# Fitting a nanobody to a Lentzea anti-sigma factor antagonist

Let us begin with an aspartate. It sat in a loop of our target, an anti-sigma factor antagonist from Lentzea, with another acidic residue close by on either side.

Here was the target sequence: MLVVTTAESSGVSTVLTVAGVLDTDGAERLLSRIDRLLGQGRRRLVLDLDGVEFCDSSGVSALVRGHARASAAAGGLRIAAASPQVLKVLKISGLARMFGLKSTVDKLASANTVRS

And here was the starting binder, a nanobody: QVQLVETGGGLVQPGGSLRLSCTASGYDIEFLPMNWVRQAPGKGLEWLSGIRAVNGKTYYVDSVKGRFTISRDNAKNTLYLQMNSLQPDDTAVYFCARFVSFPALGRTRSYWGQGTQVTVSS

Predicted structure:
């Protein structure tokens, strides 16, 4: 089950903390929350996906569609953190740069350090 | 993947000061709650300080309030802990940390690095 918690911000950015499973049902819940925020004028959205343990093609589609909707509203959608599962899916799909991820890890198998 | 690297530890005399740094990669710390924790020899983890996402509101455990200051530099993606008036019982390994809740599983996952040693010699 996907849980979406909105963390209010001072200024123009809104952080959404997301946990659980980003499948067909999770994608619908995420997009519904994004649409509600956009309707309220909160157009600069930042996702914390560190709690997302599973993400399938529906989840990827929701991220892309959410990004497009926020961009169309003169804002944006970024990812501040991603679990290993989400990061792997975004990298395989060629989408990591779309969401402004701060670093690239050439190998996703290492959890401790990047390189020796 | 996510990497947190703590630096700035060392040996200091009682009453001295140190500033710890934590450089993040894979995270955008402007938008994430971040924390400092420490582990003294033979003891468990002790939460010291935290900073909230975006608005930057800071929190401290009572024992360090007034002596320690958490801050961040979003352009460098770096978290800081300024430690003043250090005493021997501040001797510990210090970690910056990120805690993630999994509500369906009733558990928390933590991300932290190797830590940096602070030794306050009497």
């Amino acid at each position: 089950m996907l849980v979406v918690t909105t963390a209010e911000s001072s200024g123009v950015s809104t952080v959404l903390t997301v946990a659980g499973v980003l499948d067909t049902d999770g994608a619908e819940r995420l997009l519904s929350r994004i649409d509600r925020l956009l309707g309220q004028g909160r157009r600069r959205l930042v996702l914390d996906l560190d709690g997302v343990e599973f993400c399938d093609s529906s989840g990827v589609s929701a991220l892309v569609r959410g990004h497009a909707r926020a961009s169309a509203a003169a804002g944006g959608l970024r990812i501040a953190a991603a679990s290993p599962q989400v990061l792997k899916v975004l990298k395989i799909s060629g989408l990591a740069r779309m969401f402004g991820l701060k670093s690239t890890v050439d190998k996703l198998a290492s959890a401790n350090t990047v390189r020796s | 993947q996510v990497q947190l690297v703590e630096t700035g530890g060392g040996l200091v005399q009682p009453g001295g000061s140190l500033r710890l740094s934590c450089t993040a990669s894979g995270y955008d710390i402007e938008f994430l709650p971040m924390n400092w924790v420490r582990q003294a020899p033979g003891k468990g983890l002790e939460w010291l300080s935290g900073i909230r996402a975006v608005n930057g509101k800071t929190y401290y455990v009572d024992s360090v309030k007034g002596r320690f200051t958490i801050s961040r530099d979003n352009a460098k993606n770096t978290l800081y802990l300024q430690m003043n008036s250090l005493q021997p019982d501040d001797t510990a390994v210090y970690f910056c940390a990120r805690f993630v809740s999994f509500p369906a599983l009733g558990r928390t996952r933590s991300y932290w690095g190797q830590g940096t040693q602070v030794t306050v010699s009497s």

That aspartate was the target's D50, flanked by D48 and E53. Numbering ran sequentially along each chain, with no antibody scheme. Nothing was measured at the bench: all structures and effects on binding were a model's predictions. Each candidate was compared with the parent sequence, meaning the best design up to that point.

## Y27K+R107H

The first candidate put lysine in place of a CDR1 tyrosine and histidine in place of a CDR3 arginine. The starting binder had no reliable placement on the target, so neither old residue had known contacts. In this variant, the binder's predicted hold on the target was weaker. It could not be placed either, leaving no structural explanation.

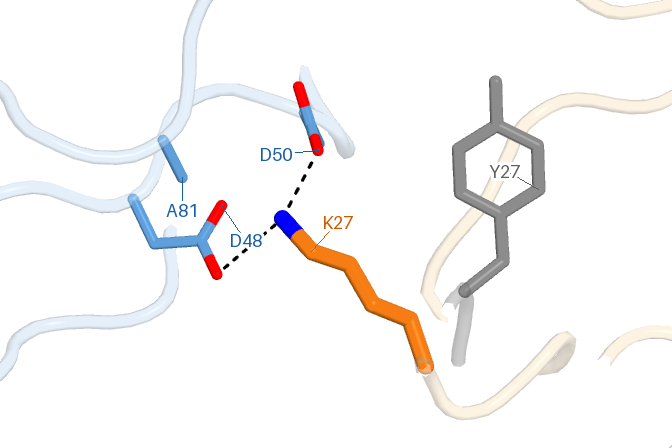
Y27K near target D48, D50 and A81, with the binders overlaid, the old side chain gray, the new one orange and target residues blue. Each close-up shows one of several predicted models, with close polar atoms joined by dashes; some don't hold up in repeat predictions, and the text doesn't count them.

## Y27R+L32A

Next, the same tyrosine became arginine and a CDR1 leucine shrank to alanine, again with no known partners for either. Against the parent sequence, computed binding was judged worse. The pose stayed uncertain, so I can only suggest that giving up two large hydrophobic side chains was costly.

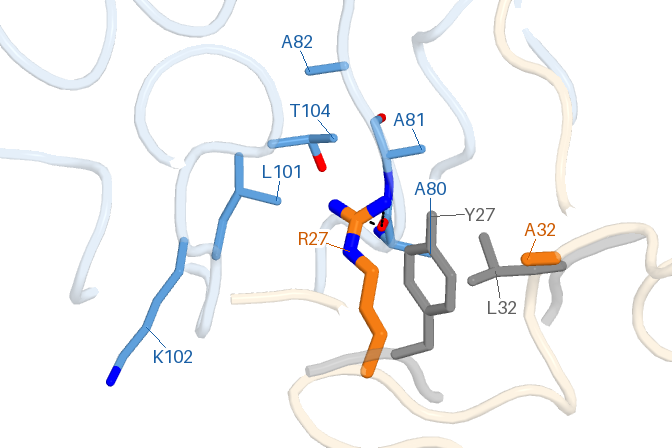
Y27R+L32A in overlay, with target A80, A81, A82 and T104.

## D28E+L32F

Now consider enlarging two CDR1 residues, their contacts still unknown, while keeping one acidic and the other hydrophobic. Compared with the parent sequence, D28E+L32F was predicted to reduce affinity. No dependable complex emerged to show why.

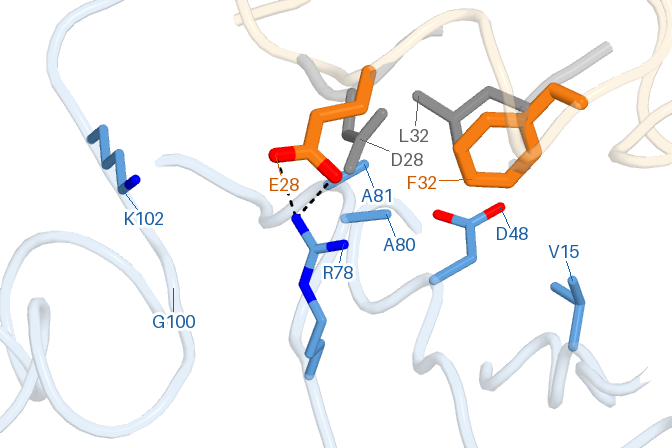
D28E+L32F with target V15, D48, R78 and A80.

## F31Y+N55F

Here CDR1 gained a hydroxyl and CDR2 gained an aromatic ring, at positions with no established contacts. The binder's modelled hold on the target was weaker. Its placement remained unsettled, and neither mutation could be singled out.

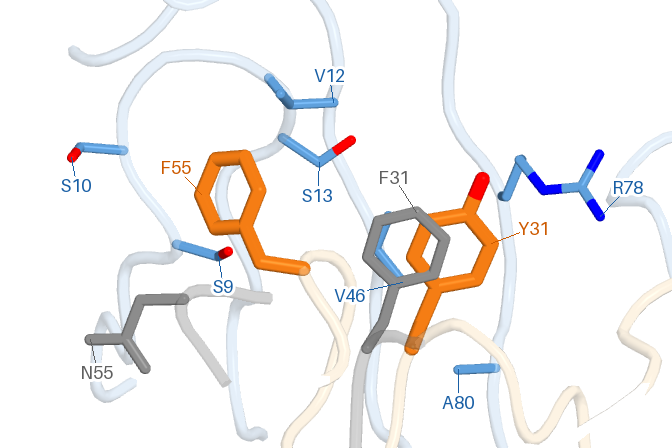
F31Y+N55F with target S9, S13, V46, R78 and A80.

## R107H+R109K

Two CDR3 arginines, also without known partners, became a mostly neutral histidine and a still positive lysine. When this candidate was set against the parent sequence, its predicted binding was judged worse. Arginine's broad, charged tip may have suited the acidic target, but no trustworthy pose supported that idea. The starting design remained the parent sequence.

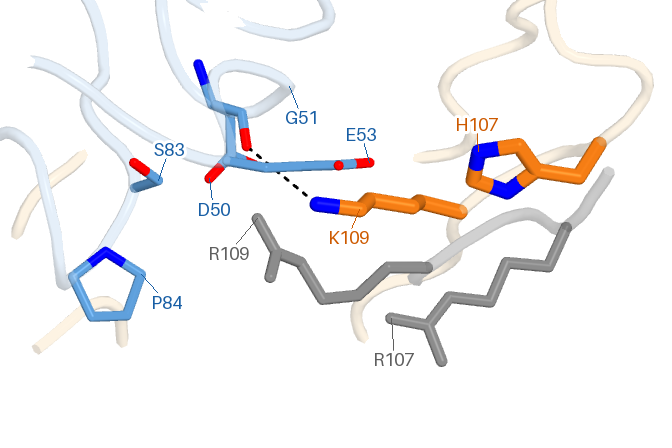
R107H+R109K with target D50, G51 and E53.

## F102Y+Y111R

Staying in CDR3, this candidate added a hydroxyl to F102 and replaced Y111 with arginine; neither had assignable contacts beforehand. The pair was predicted to enhance affinity, and both mutations were carried forward.

Now we had a credible pose. The binder's Y102 lay against target T17, A19 and G51 and hydrogen-bonded to the G51 backbone, while its R111 formed a salt bridge with target D50. A ring with a polar tip and a well-matched charge could each have helped fix the loop in place, so the credit could not be divided.

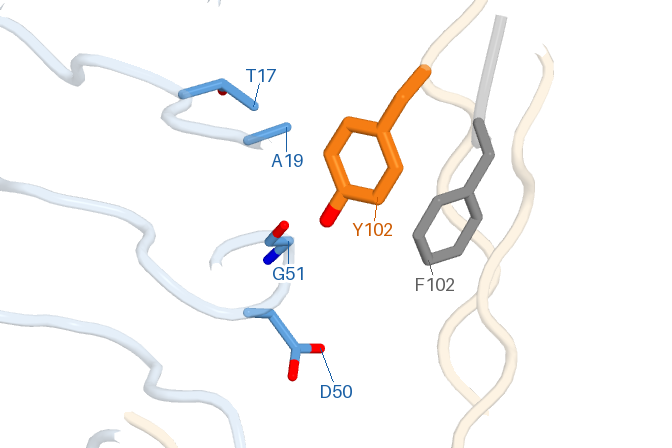
F102Y in overlay, with target T17, A19, D50 and G51.

## R109L

The binder's R109 in CDR3 made a salt bridge with target E53, and this candidate replaced it with leucine. The binder's predicted hold on the target was stronger, and L109 joined the parent sequence.

The leucine rested against target D50. Elsewhere, binder Y27 also came against D50, and binder S25 met target T104. An exposed salt bridge often earns little because both charges are comfortable in water, so closer packing plausibly outweighed its loss.

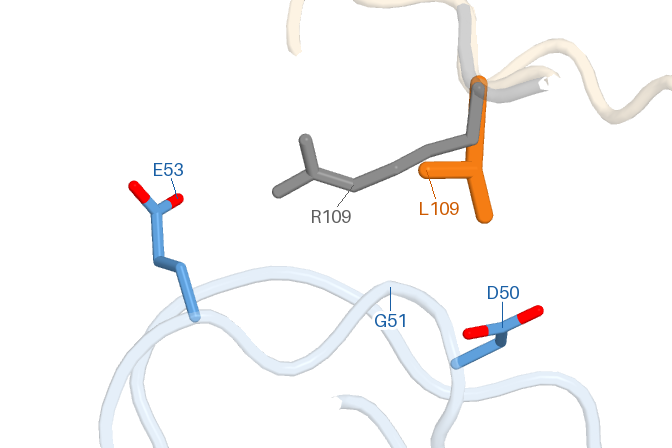
R109L with target D50, G51 and E53.

## F31Q+L109Y

In CDR1, F31 sat on a hydrophobic patch formed by target V15, V46 and A80. It became glutamine, while binder L109, against target D50, became tyrosine. Next to the parent sequence, computed binding was judged far worse.

The binder could no longer be placed reliably. A polar amide was probably a poor substitute for a ring on that patch, although tyrosine's bulk at 109 could also have contributed.

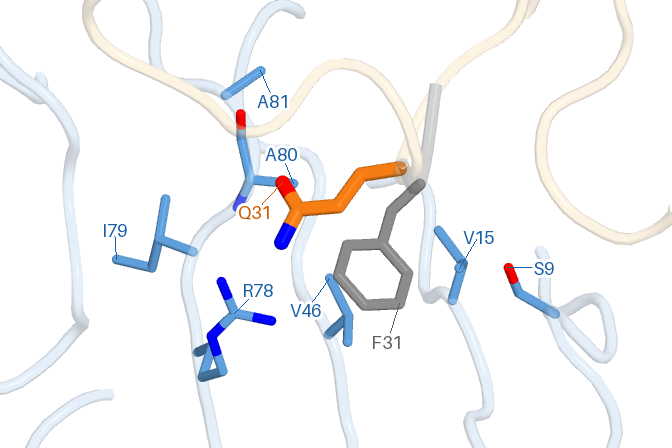
F31Q in overlay, with target V15, V46, R78 and A80.

## S101D+L109R

The CDR3 serine at 101, which had no lasting target contact, became aspartate, and the leucine beside target D50 returned to arginine. This combination was predicted to reduce affinity sharply, and the pose became uncertain.

Remember that the same sequence with S101 had docked convincingly earlier. That pointed to the new aspartate, perhaps because its negative charge was repelled by the target's acidic cluster.

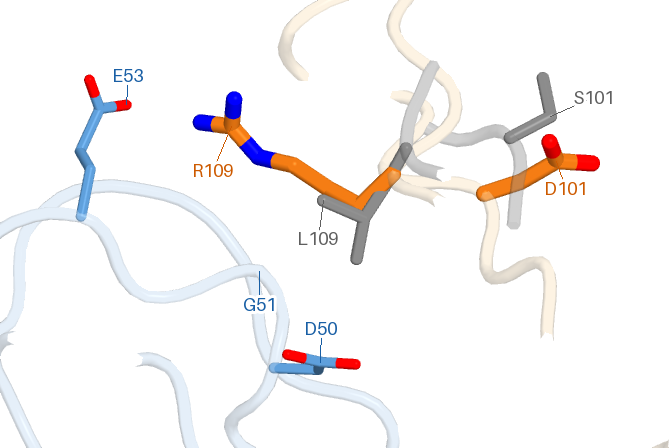
S101D+L109R in overlay, with target D50, G51 and E53.

## P33S+A53G

A CDR1 proline with no persistent contact became serine, and a CDR2 alanine that only grazed target S9 became glycine. In this variant, the binder's expected hold was stronger, and both mutations were kept.

Neither new residue touched the target steadily. Binder S25 even lost its contact with target T104, as did binder L32 with target D48. The contacts did not explain the gain; greater backbone freedom was one possibility.

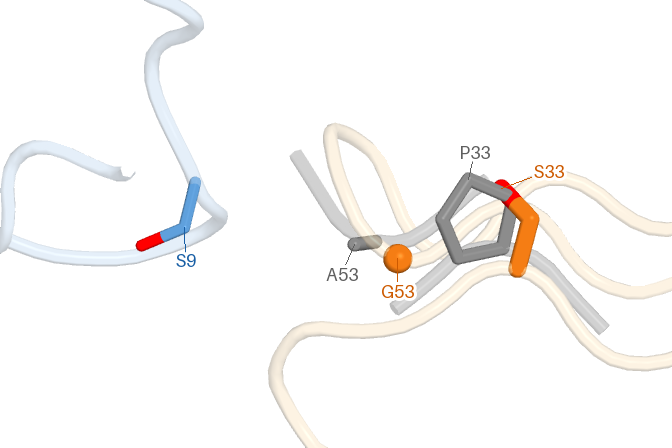
P33S+A53G with target S9.

## V54Y+L105I

V54 in CDR2, which brushed target E8, S9 and S10, became tyrosine. L105 in CDR3, which leaned on target V3 and A19, became isoleucine. Relative to the parent sequence, predicted binding was judged worse.

The tyrosine settled against target S9, but the isoleucine kept only V3, and binder A104 lost its own contact with V3. Branching nearer the backbone may have spoiled the fit of CDR3, though the tyrosine could have shared the blame.

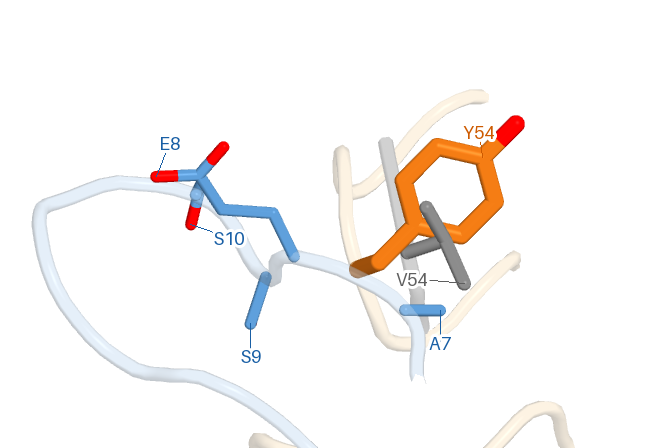
V54Y with target A7, E8, S9 and S10.

## V54L+N55E

That same lightly engaged valine now became leucine, and its CDR2 neighbour N55, which had no regular partner, became glutamate. V54L+N55E was predicted to enhance affinity, and this candidate became the parent sequence.

The leucine packed against target E8 and V15, while the glutamate found no steady contact. Leucine's longer reach toward the hydrophobic patch seemed the likelier explanation, but neither mutation was tried alone.

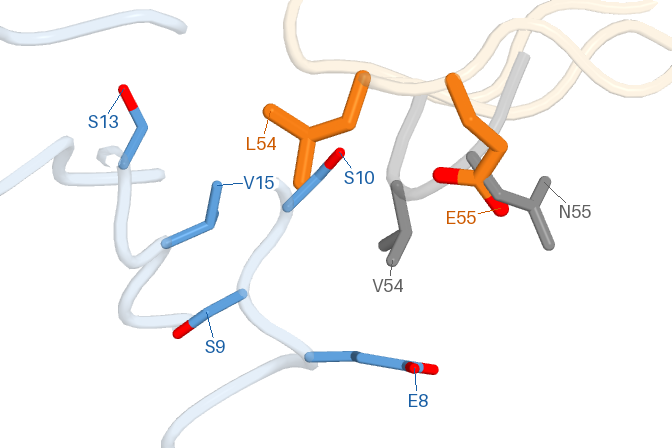
V54L+N55E in overlay, with target E8, S9, S13 and V15.

## F31Y+F99L

By now, binder F31 touched target V15, V46, R78 and A80. It became tyrosine, while F99 in CDR3, with no consistent target contact, became leucine. The binder's computed hold on the target was stronger, and both mutations went forward.

Y31 kept the same partners and L99 remained unengaged, but the pose shifted. Binder L32 regained target D48, and binder R52 packed against target E8 and hydrogen-bonded to the backbone of A7. The gain may have come from this reseating, driven by either mutation. F31Y had appeared earlier in a losing pair, so its companion or the surrounding sequence apparently mattered.

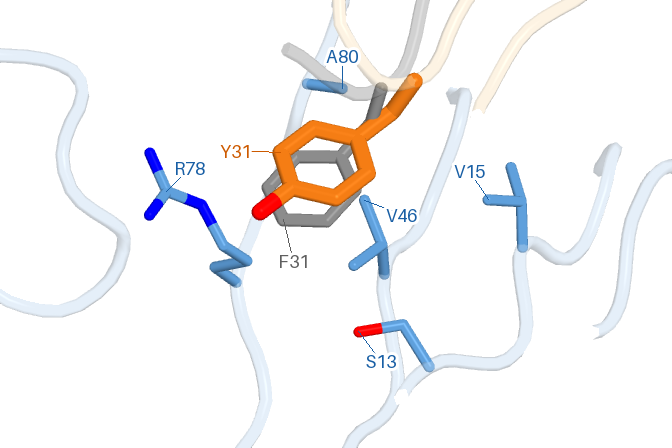
F31Y with target S13, V15, V46, R78 and A80.

## Y102S

Recall the CDR3 tyrosine that covered target T17, A19 and G51 and hydrogen-bonded to the G51 backbone. Here it became serine. Against the parent sequence, modelled binding was judged far worse.

The serine made no lasting contact and the pose moved. Binder A104 and L105 both left target V3, and L105 also left A19. Serine still offered a hydroxyl, so the ring evidently mattered, probably by supplying both packing surface and the reach for that hydrogen bond.

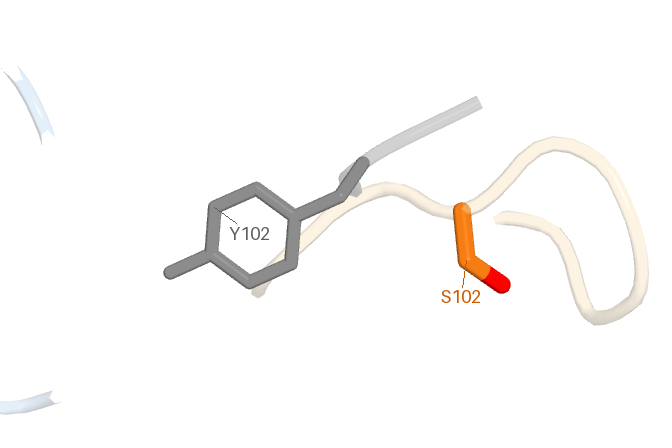
Y102S in overlay, with no target residue near enough to be drawn.

## G53N+R98N

Two binder residues became asparagine: G53 in CDR2, which just skimmed target E8, and R98 in CDR3, which formed salt bridges with target D48 and D50. Together they were predicted to reduce affinity greatly.

No reliable pose remained. A short, neutral amide could hardly replace an arginine between two carboxylates, making that the likely cause. Still, adding a side chain at 53 might also have strained CDR2.

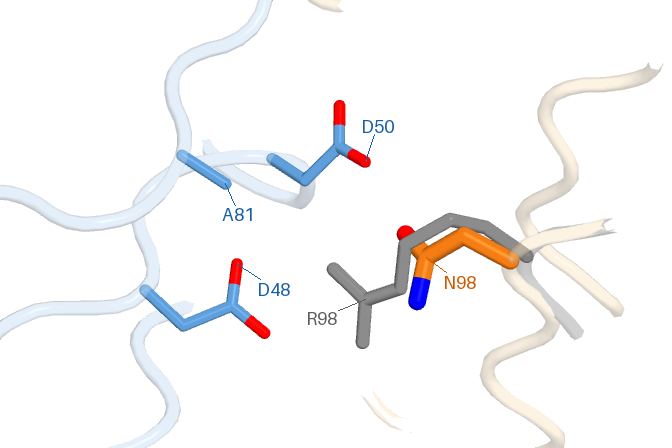
R98N in overlay, with target D48, D50 and A81.

## Y31F+L54V

This candidate restored two original residues. Binder Y31 had been touching target V15, V46, R78 and A80, and binder L54 had spanned target E8, S9, S13 and V15. With both reverted, the binder's predicted hold was weaker.

The phenylalanine lost target R78, the valine reached only S9, and binder R52 lost its hydrogen bond to target A7 and its packing against E8. The larger pair probably seated CDR1 and CDR2 more snugly, though their separate contributions remained unknown.

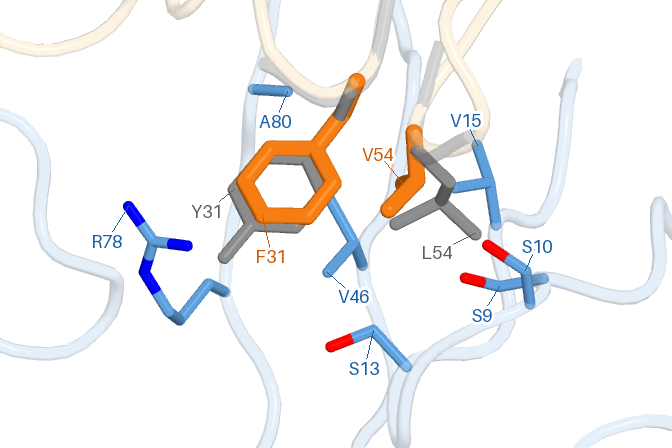
Y31F+L54V with target S9, S13, V15, V46, R78 and A80.

## The design that emerged

The best design overall was the F31Y+F99L candidate, predicted to bind far better than the start and with a confidently modelled interface. Altogether it carried F31Y+P33S+A53G+V54L+N55E+F99L+F102Y+R109L+Y111R.

Its sequence was: QVQLVETGGGLVQPGGSLRLSCTASGYDIEYLSMNWVRQAPGKGLEWLSGIRGLEGKTYYVDSVKGRFTISRDNAKNTLYLQMNSLQPDDTAVYFCARLVSYPALGRTLSRWGQGTQVTVSS

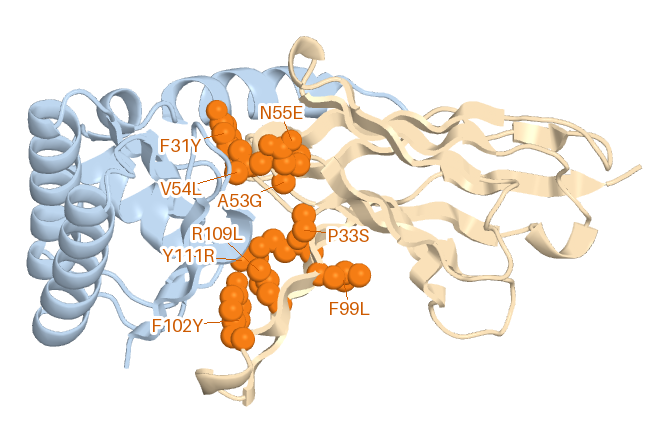
The whole final complex, with the target pale blue, the binder pale orange and side chains that differed from the start as orange spheres.

## What the predictions favored

Let me return to our aspartate. The predictions favored surrounding target D50 with both positive charge and packing. Binder R98 bridged D48 and D50, R111 paired with D50, Y27 hydrogen-bonded to it, and leucine at 109 served better than another arginine. Further salt bridges joined binder R107 to target E53, binder R52 to target E8, and binder D28 to target R78.

On the less polar surfaces, they favored side chains with enough reach. The clearest case was tyrosine at binder position 102, over target T17, A19 and G51, with binder A104 and L105 alongside on target V3. An aromatic ring at 31 and leucine at 54 covered the patch around target V15, while binder L32 lay against target D48, A80 and A81.

As for what to avoid, the predictions argued most directly against shrinking binder position 102 to serine or placing an acid at 101. From paired mutations, and so less certainly, they also argued against removing the charge at 98, putting a polar amide at 31, or trading the leucines at 54 and 105 for side chains that branch nearer the backbone.